# Designing a nanobody against alkylmercury lyase

The target is alkylmercury lyase from Tsukamurella.

Target sequence: MTNPLDRLITPEGSGLDPAVLVPLLRLLSKGNPVSVEDLAAAAGLSEPDVRERLQSVSDTEYDDRDQIVGQGLTLRPTPHRFTVAGHELFTWCALDTLIFPTLLNQSATIESTSPASGQTIRISVTADTVTSIEPDTAVLSLVDPDDLSSLRTSFCNQVHFFASPHDAQTWTRENPGNQLLDITHAHALGKALAEQALISPDTARQAGCCSPDQHEGTAQ

Starting nanobody, numbered sequentially along the chain: QVQLQESGGGLVQAGGSLRLSCAASGRTLFIFLMGWFRKAPGKEREFVAAIDLHLDETYYADSVKGRFAFSRDNAKNTVYLQMNSLKPEDTAVYYCVASKRVDLGEFAEGAYVYWGQGTQVTVSS

All structures and binding outcomes described here are computed predictions, not measurements.

## Trial 1

Q: The starting nanobody is the first reference. How does D52H, in its CDR2, compare?

A: It scores far below the reference. Binder D52 hydrogen-bonds to target H185, and with histidine there the nanobody cannot be placed reliably. A small carboxylate probably suits H185 better than a second bulky ring does.

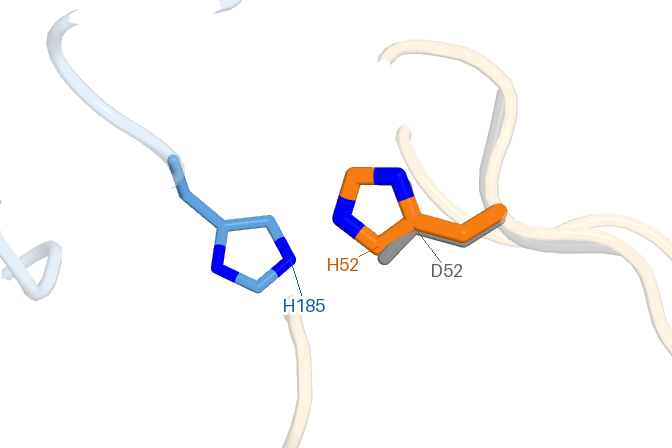
D52H overlaid on the earlier pose near target H185, with the old side chain gray, the new one orange and target residues blue. Dashes in these pictures mark polar contacts in a single prediction; the discussion ignores those that don't recur across predictions.

## Trial 2

Q: What happens with F32A, in the binder's CDR1?

A: The variant is predicted to bind much more weakly. Binder F32 rests against target L181 and H185, and no dependable complex emerges with alanine. A methyl group is presumably too small to cover the surface under the ring.

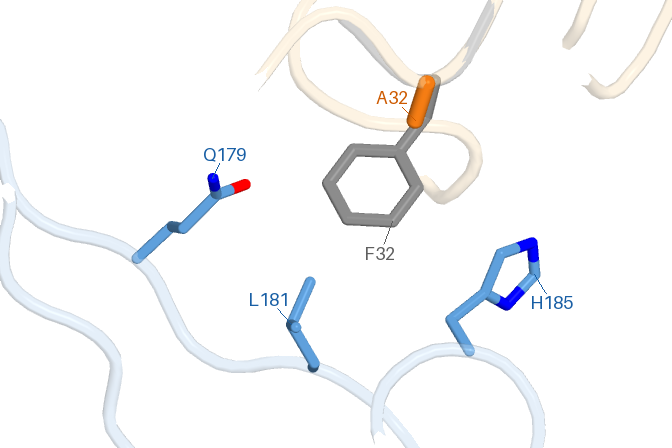
F32A overlaid on the earlier pose, with target Q179, L181 and H185.

## Trial 3

Q: How does F32Y fare at the same binder position?

A: It is far inferior by the score. Tyrosine keeps the ring that meets target L181 and H185, yet the binding arrangement becomes uncertain. Its hydroxyl may lack room or a hydrogen-bond partner, suggesting a site fitted closely to phenylalanine.

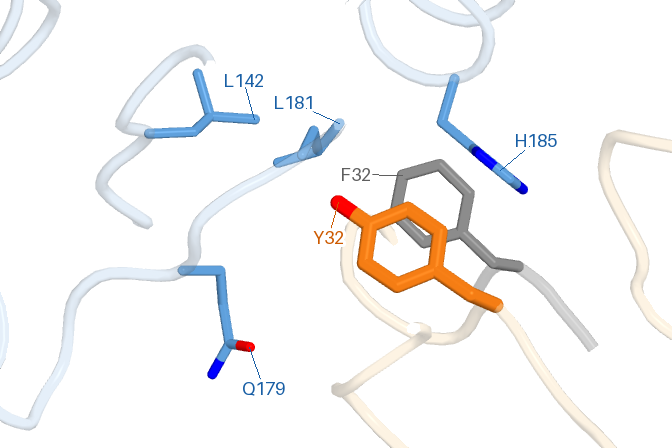
F32Y beside target L142, Q179, L181 and H185.

## Trial 4

Q: What is the effect of H54Y, in the binder's CDR2?

A: It scores above the reference and takes its place. Binder H54 lies against target L189, whereas Y54 reaches A188 and A192 on the same helix. Binder D52 also gains packing against target H185. The larger ring plausibly covers the shallow nonpolar surface of the alanines better.

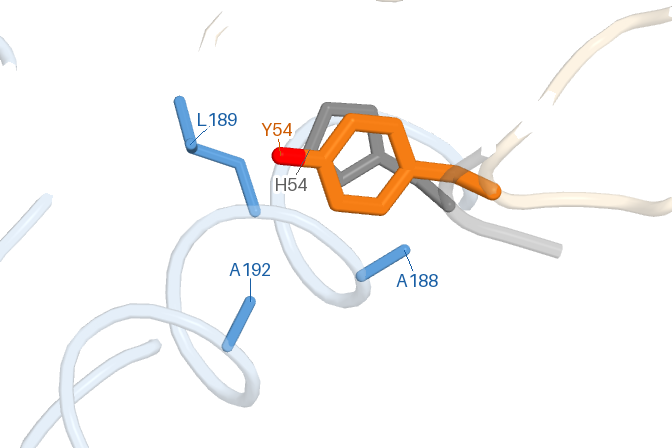
H54Y beside target A188, L189 and A192.

## Trial 5

Q: With Y54 carried forward, how do the binder's CDR1 changes R27S and F32L perform together?

A: The pair is inferior by the score. In this reference, binder R27 touches target T2, D6 and R7, forming a salt bridge with D6; serine makes no lasting contact. Binder F32 meets target L181 and L189, while L32 meets L181 and H185.

The nanobody moves, bringing its F30 and K100 against target Q179 but breaking the hydrogen bonds from its R101 and V102 to target N178 and Q179. Either change could be responsible.

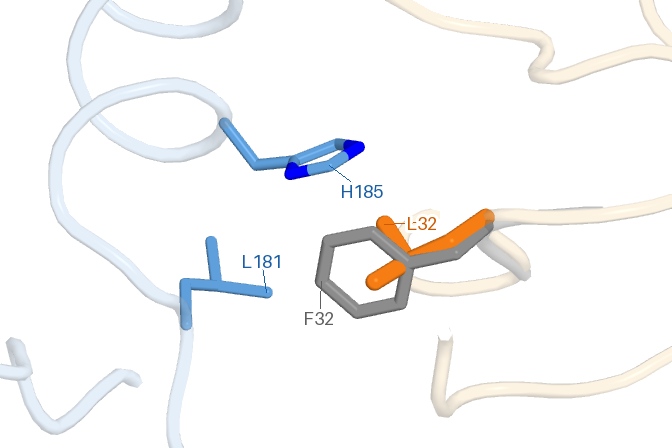
F32L near target L181 and H185, with the old binder overlaid on the new pose.

## Trial 6

Q: What follows from L29F in the binder's CDR1 plus L55Y in its CDR2?

A: Predicted binding is much weaker. In the reference, binder L29 touches target A192, and binder L55 sits against target T184 and H185. The variant has no trustworthy placement. Aromatic rings may crowd this helix, though their separate effects are unknown.

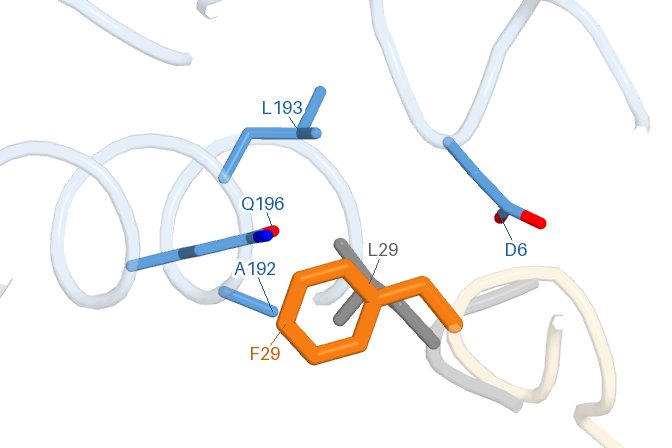
L29F overlaid on the earlier pose, with target D6, A192, L193 and Q196.

## Trial 7

Q: How does the binder respond to R27Y in CDR1 with R101L in CDR3?

A: It scores below the reference. Binder Y27 lies against target P4, giving up the salt bridge to D6. Binder R101 hydrogen-bonds to the backbone of target N178 and leans on Q179, which leucine only grazes.

Binder F30 also loses target L189, and binder V102 loses its backbone hydrogen bond to target Q179. The lost polar interactions probably outweigh the new packing.

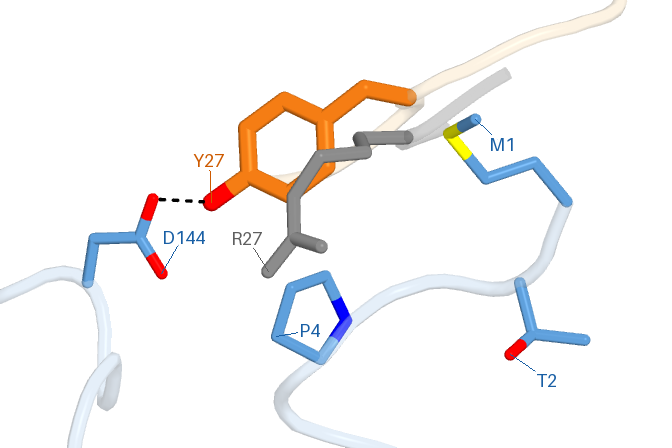
R27Y near target M1, T2, P4 and D144, with the old binder overlaid on the new pose.

## Trial 8

Q: What does L29P do in the binder's CDR1?

A: The result is far inferior by the score. Leucine's contact with target A192 gives way to a faint brush with P4 and D144. The nanobody shifts, its framework N77 meeting target M1 while its R101 leaves target N178 and Q179. Proline restricts the backbone and has no amide hydrogen, so it may reshape the loop as well as remove packing.

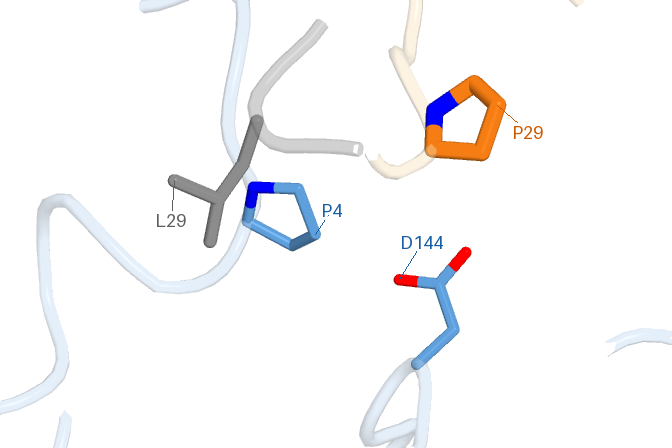
L29P near target P4 and D144, with the old binder overlaid on the new pose.

## Trial 9

Q: Where do R101E and A108V, both in the binder's CDR3, leave the design?

A: It is predicted to bind more weakly. Binder E101 keeps none of arginine's hold on target N178 and Q179, and binder position 108 has no persistent target contact before or after.

In the altered pose, binder R27 gains target P4 and D144, and binder L29 gains target L189, but the bond from binder V102 to target Q179 disappears. Losing arginine is a plausible cause, although this trial does not isolate it.

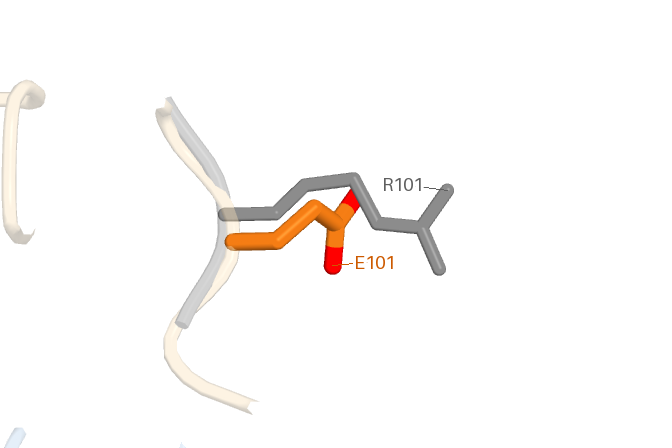
R101E with the old binder overlaid on the new pose and no target residue near enough to draw.

## Trial 10

Q: How do L29V in the binder's CDR1 and L55V in its CDR2 compare with the reference?

A: Together they score below it. Binder V29 still touches target A192, while binder V55 keeps target H185 but loses T184. Valine is shorter than leucine, so reduced reach at position 55 could explain the result, though a cost at position 29 remains possible.

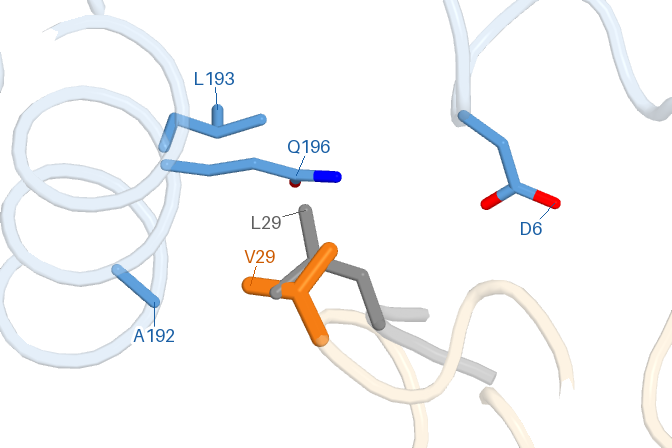
L29V beside target D6, A192, L193 and Q196.

## Trial 11

Q: What comes of R27Q alone, in the binder's CDR1?

A: It scores about level with the reference and is not carried forward. Glutamine gives up the salt bridge to target D6 and the contact with R7, but stays against T2 and D6 and hydrogen-bonds to the backbone of N3. A long, neutral polar side chain apparently compensates for the missing charge in this pose.

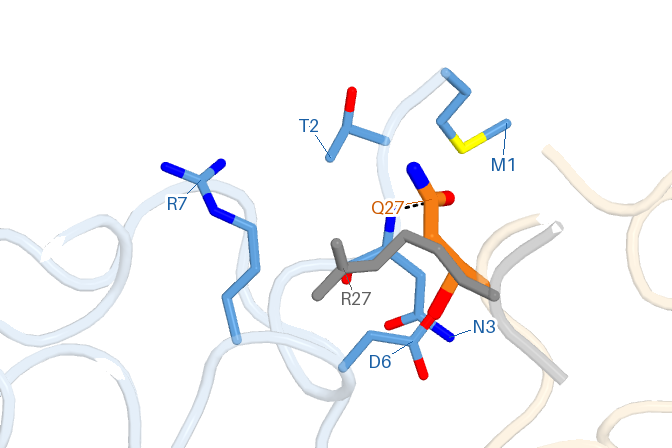
R27Q beside target M1, T2, N3, D6 and R7.

## Trial 12

Q: How does the binder fare with L29R in CDR1?

A: It is predicted to bind far more weakly. Leucine's packing against target A192 is replaced by no well-defined complex. A long, charged side chain is probably hard to accommodate at that nonpolar contact.

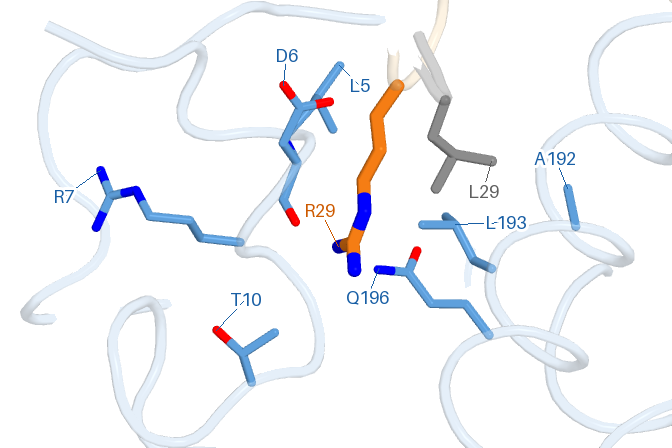
L29R overlaid on the earlier pose, with target residues including D6, R7, A192 and L193.

## Trial 13

Q: What is the outcome of E106Y with A108V, both in the binder's CDR3?

A: The pair is superior by the score, and this variant becomes the reference. Neither position touches the target consistently, before or after. The nanobody repositions, with its N77 gaining target P4, its F30 leaving target L5, and its D52 losing packing against target H185.

These contacts do not explain the gain. An indirect effect on CDR3 shape is possible, and neither change can be credited alone.

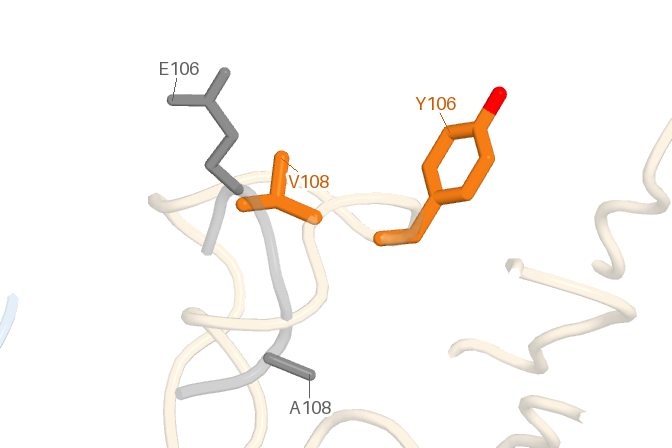
E106Y and A108V with the old binder overlaid on the new pose and no target residue near enough to draw.

## Trial 14

Q: The reference now carries Y54, Y106 and V108. How do T28S and F32H in its CDR1 affect it?

A: The variant scores far below it. Binder F32 nestles against target L142, L181 and H185, whereas histidine holds no stable contact. Binder T28 only skims target T2, N3 and P4, while S28 forms a backbone-to-backbone hydrogen bond with T2.

The shifted nanobody gains contacts at the target's N-terminus, but its F30 loses target F155 and its Y54 loses target A192. A polar ring at position 32 may suit the hydrophobic patch poorly, though T28S could contribute.

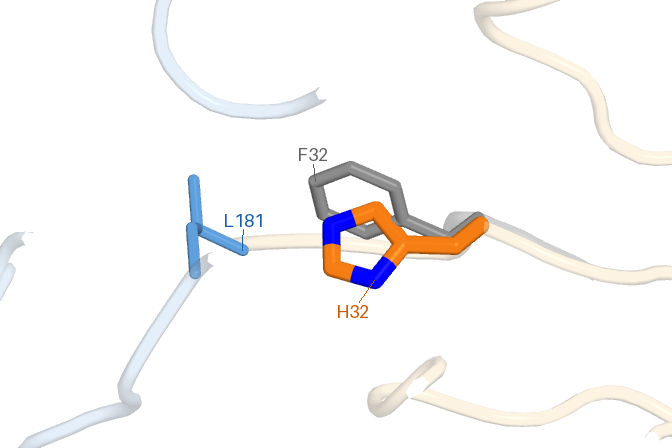
F32H near target L181, with the old binder overlaid on the new pose.

## Trial 15

Q: What results from F32L in the binder's CDR1 with R101K in its CDR3?

A: The design is far inferior by the score. Binder L32 retains target L181 and H185 but misses L142, and binder K101 lacks arginine's contact with target Q179. As the pose moves, binder F30 trades target F155 and L189 for Q179. Preserving hydrophobicity and charge is not enough for this pair, suggesting that shape matters at one or both positions.

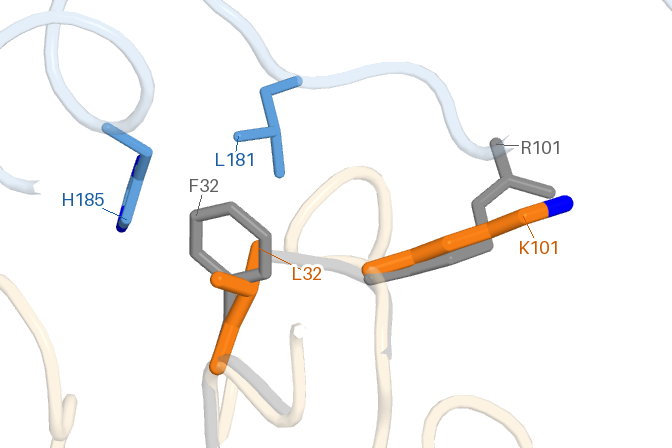
F32L and R101K with target L181 and H185, the old binder overlaid on the new pose.

## Trial 16

Q: How does F32L in the binder's CDR1 perform alongside L55A in its CDR2?

A: Binding is predicted to be much weaker. In the reference, binder F32 and L55 both touch target H185, with F32 also covering target L142 and L181, and L55 target T184. The variant yields no reliable arrangement, perhaps because shrinking both removes too much packing around H185.

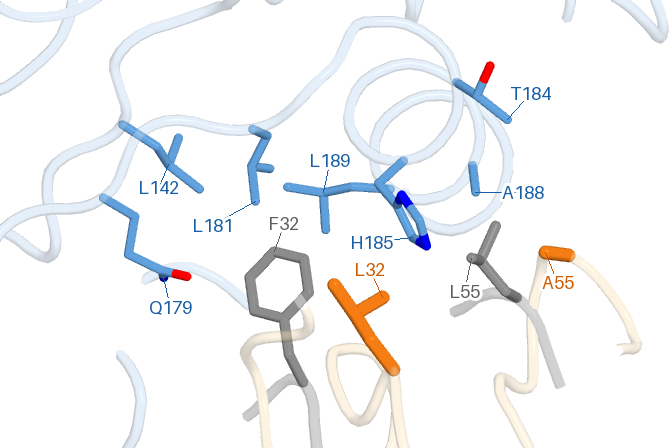
F32L and L55A with target residues including L142, L181, T184 and H185.

## Trial 17

Q: What happens when the binder's CDR2 takes Y54W and L55R?

A: It scores far below the reference. Binder W54 keeps tyrosine's contacts with target A188, L189 and A192 but loses L5. Binder R55 stays against target H185 and forms a salt bridge with D182, while losing T184. Elsewhere, binder F30 gains target L5 and binder N77 leaves target P4.

The salt bridge may not repay the cost of partly burying a charge, or tryptophan may fit less well; the trial cannot separate them.

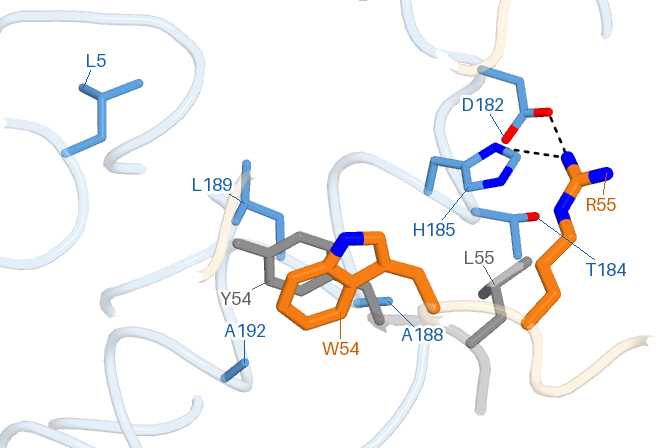
Y54W and L55R with target L5, D182, T184, H185, A188, L189 and A192.

## The final design

The best design comes from trial 13 and carries H54Y, E106Y and A108V. It is predicted to bind much more tightly than the starting nanobody, with a confidently modelled interface.

Final sequence: QVQLQESGGGLVQAGGSLRLSCAASGRTLFIFLMGWFRKAPGKEREFVAAIDLYLDETYYADSVKGRFAFSRDNAKNTVYLQMNSLKPEDTAVYYCVASKRVDLGYFVEGAYVYWGQGTQVTVSS

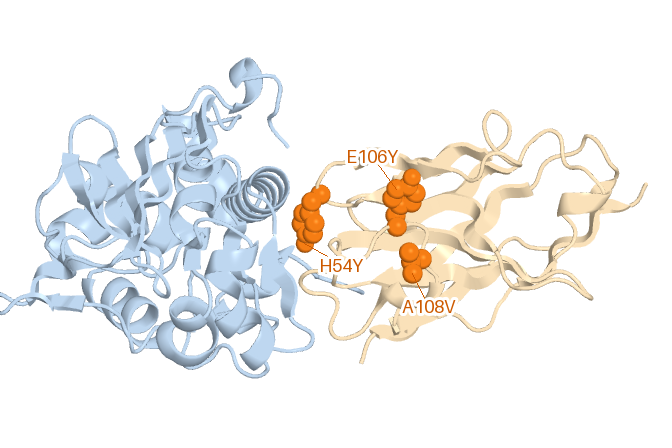
The final complex, with the target pale blue, the binder pale orange and side chains that differ from the start as orange spheres.

## What this target wants from a binder

The predictions favor closely fitted, mostly nonpolar side chains along the target helix from T184 to A192 and the surface beside it. Binder F30 covers target L142, F155 and L189, while binder F32 covers target L142, L181 and H185. Phenylalanine is strongly preferred to alanine or tyrosine at binder position 32, and tyrosine is preferred to histidine at 54. Leucine is favored at 29 and 55, although 55 is changed only in combinations.

Polar contacts surround this core. Binder D52 hydrogen-bonds to target H185, and binder R27 and K100 form salt bridges with target D144. The backbones of binder K100 and V102 bond to target Q179, against which binder R101 rests. Glutamine is tolerated at binder position 27 in an earlier pose, and Y106 with V108 is favored without steady target contact.

The predictions argue against histidine at binder position 52, proline or arginine at 29, and replacing F32. Every combination that removes L55 or R101 also scores lower, even when the substitute is chemically similar or adds a salt bridge.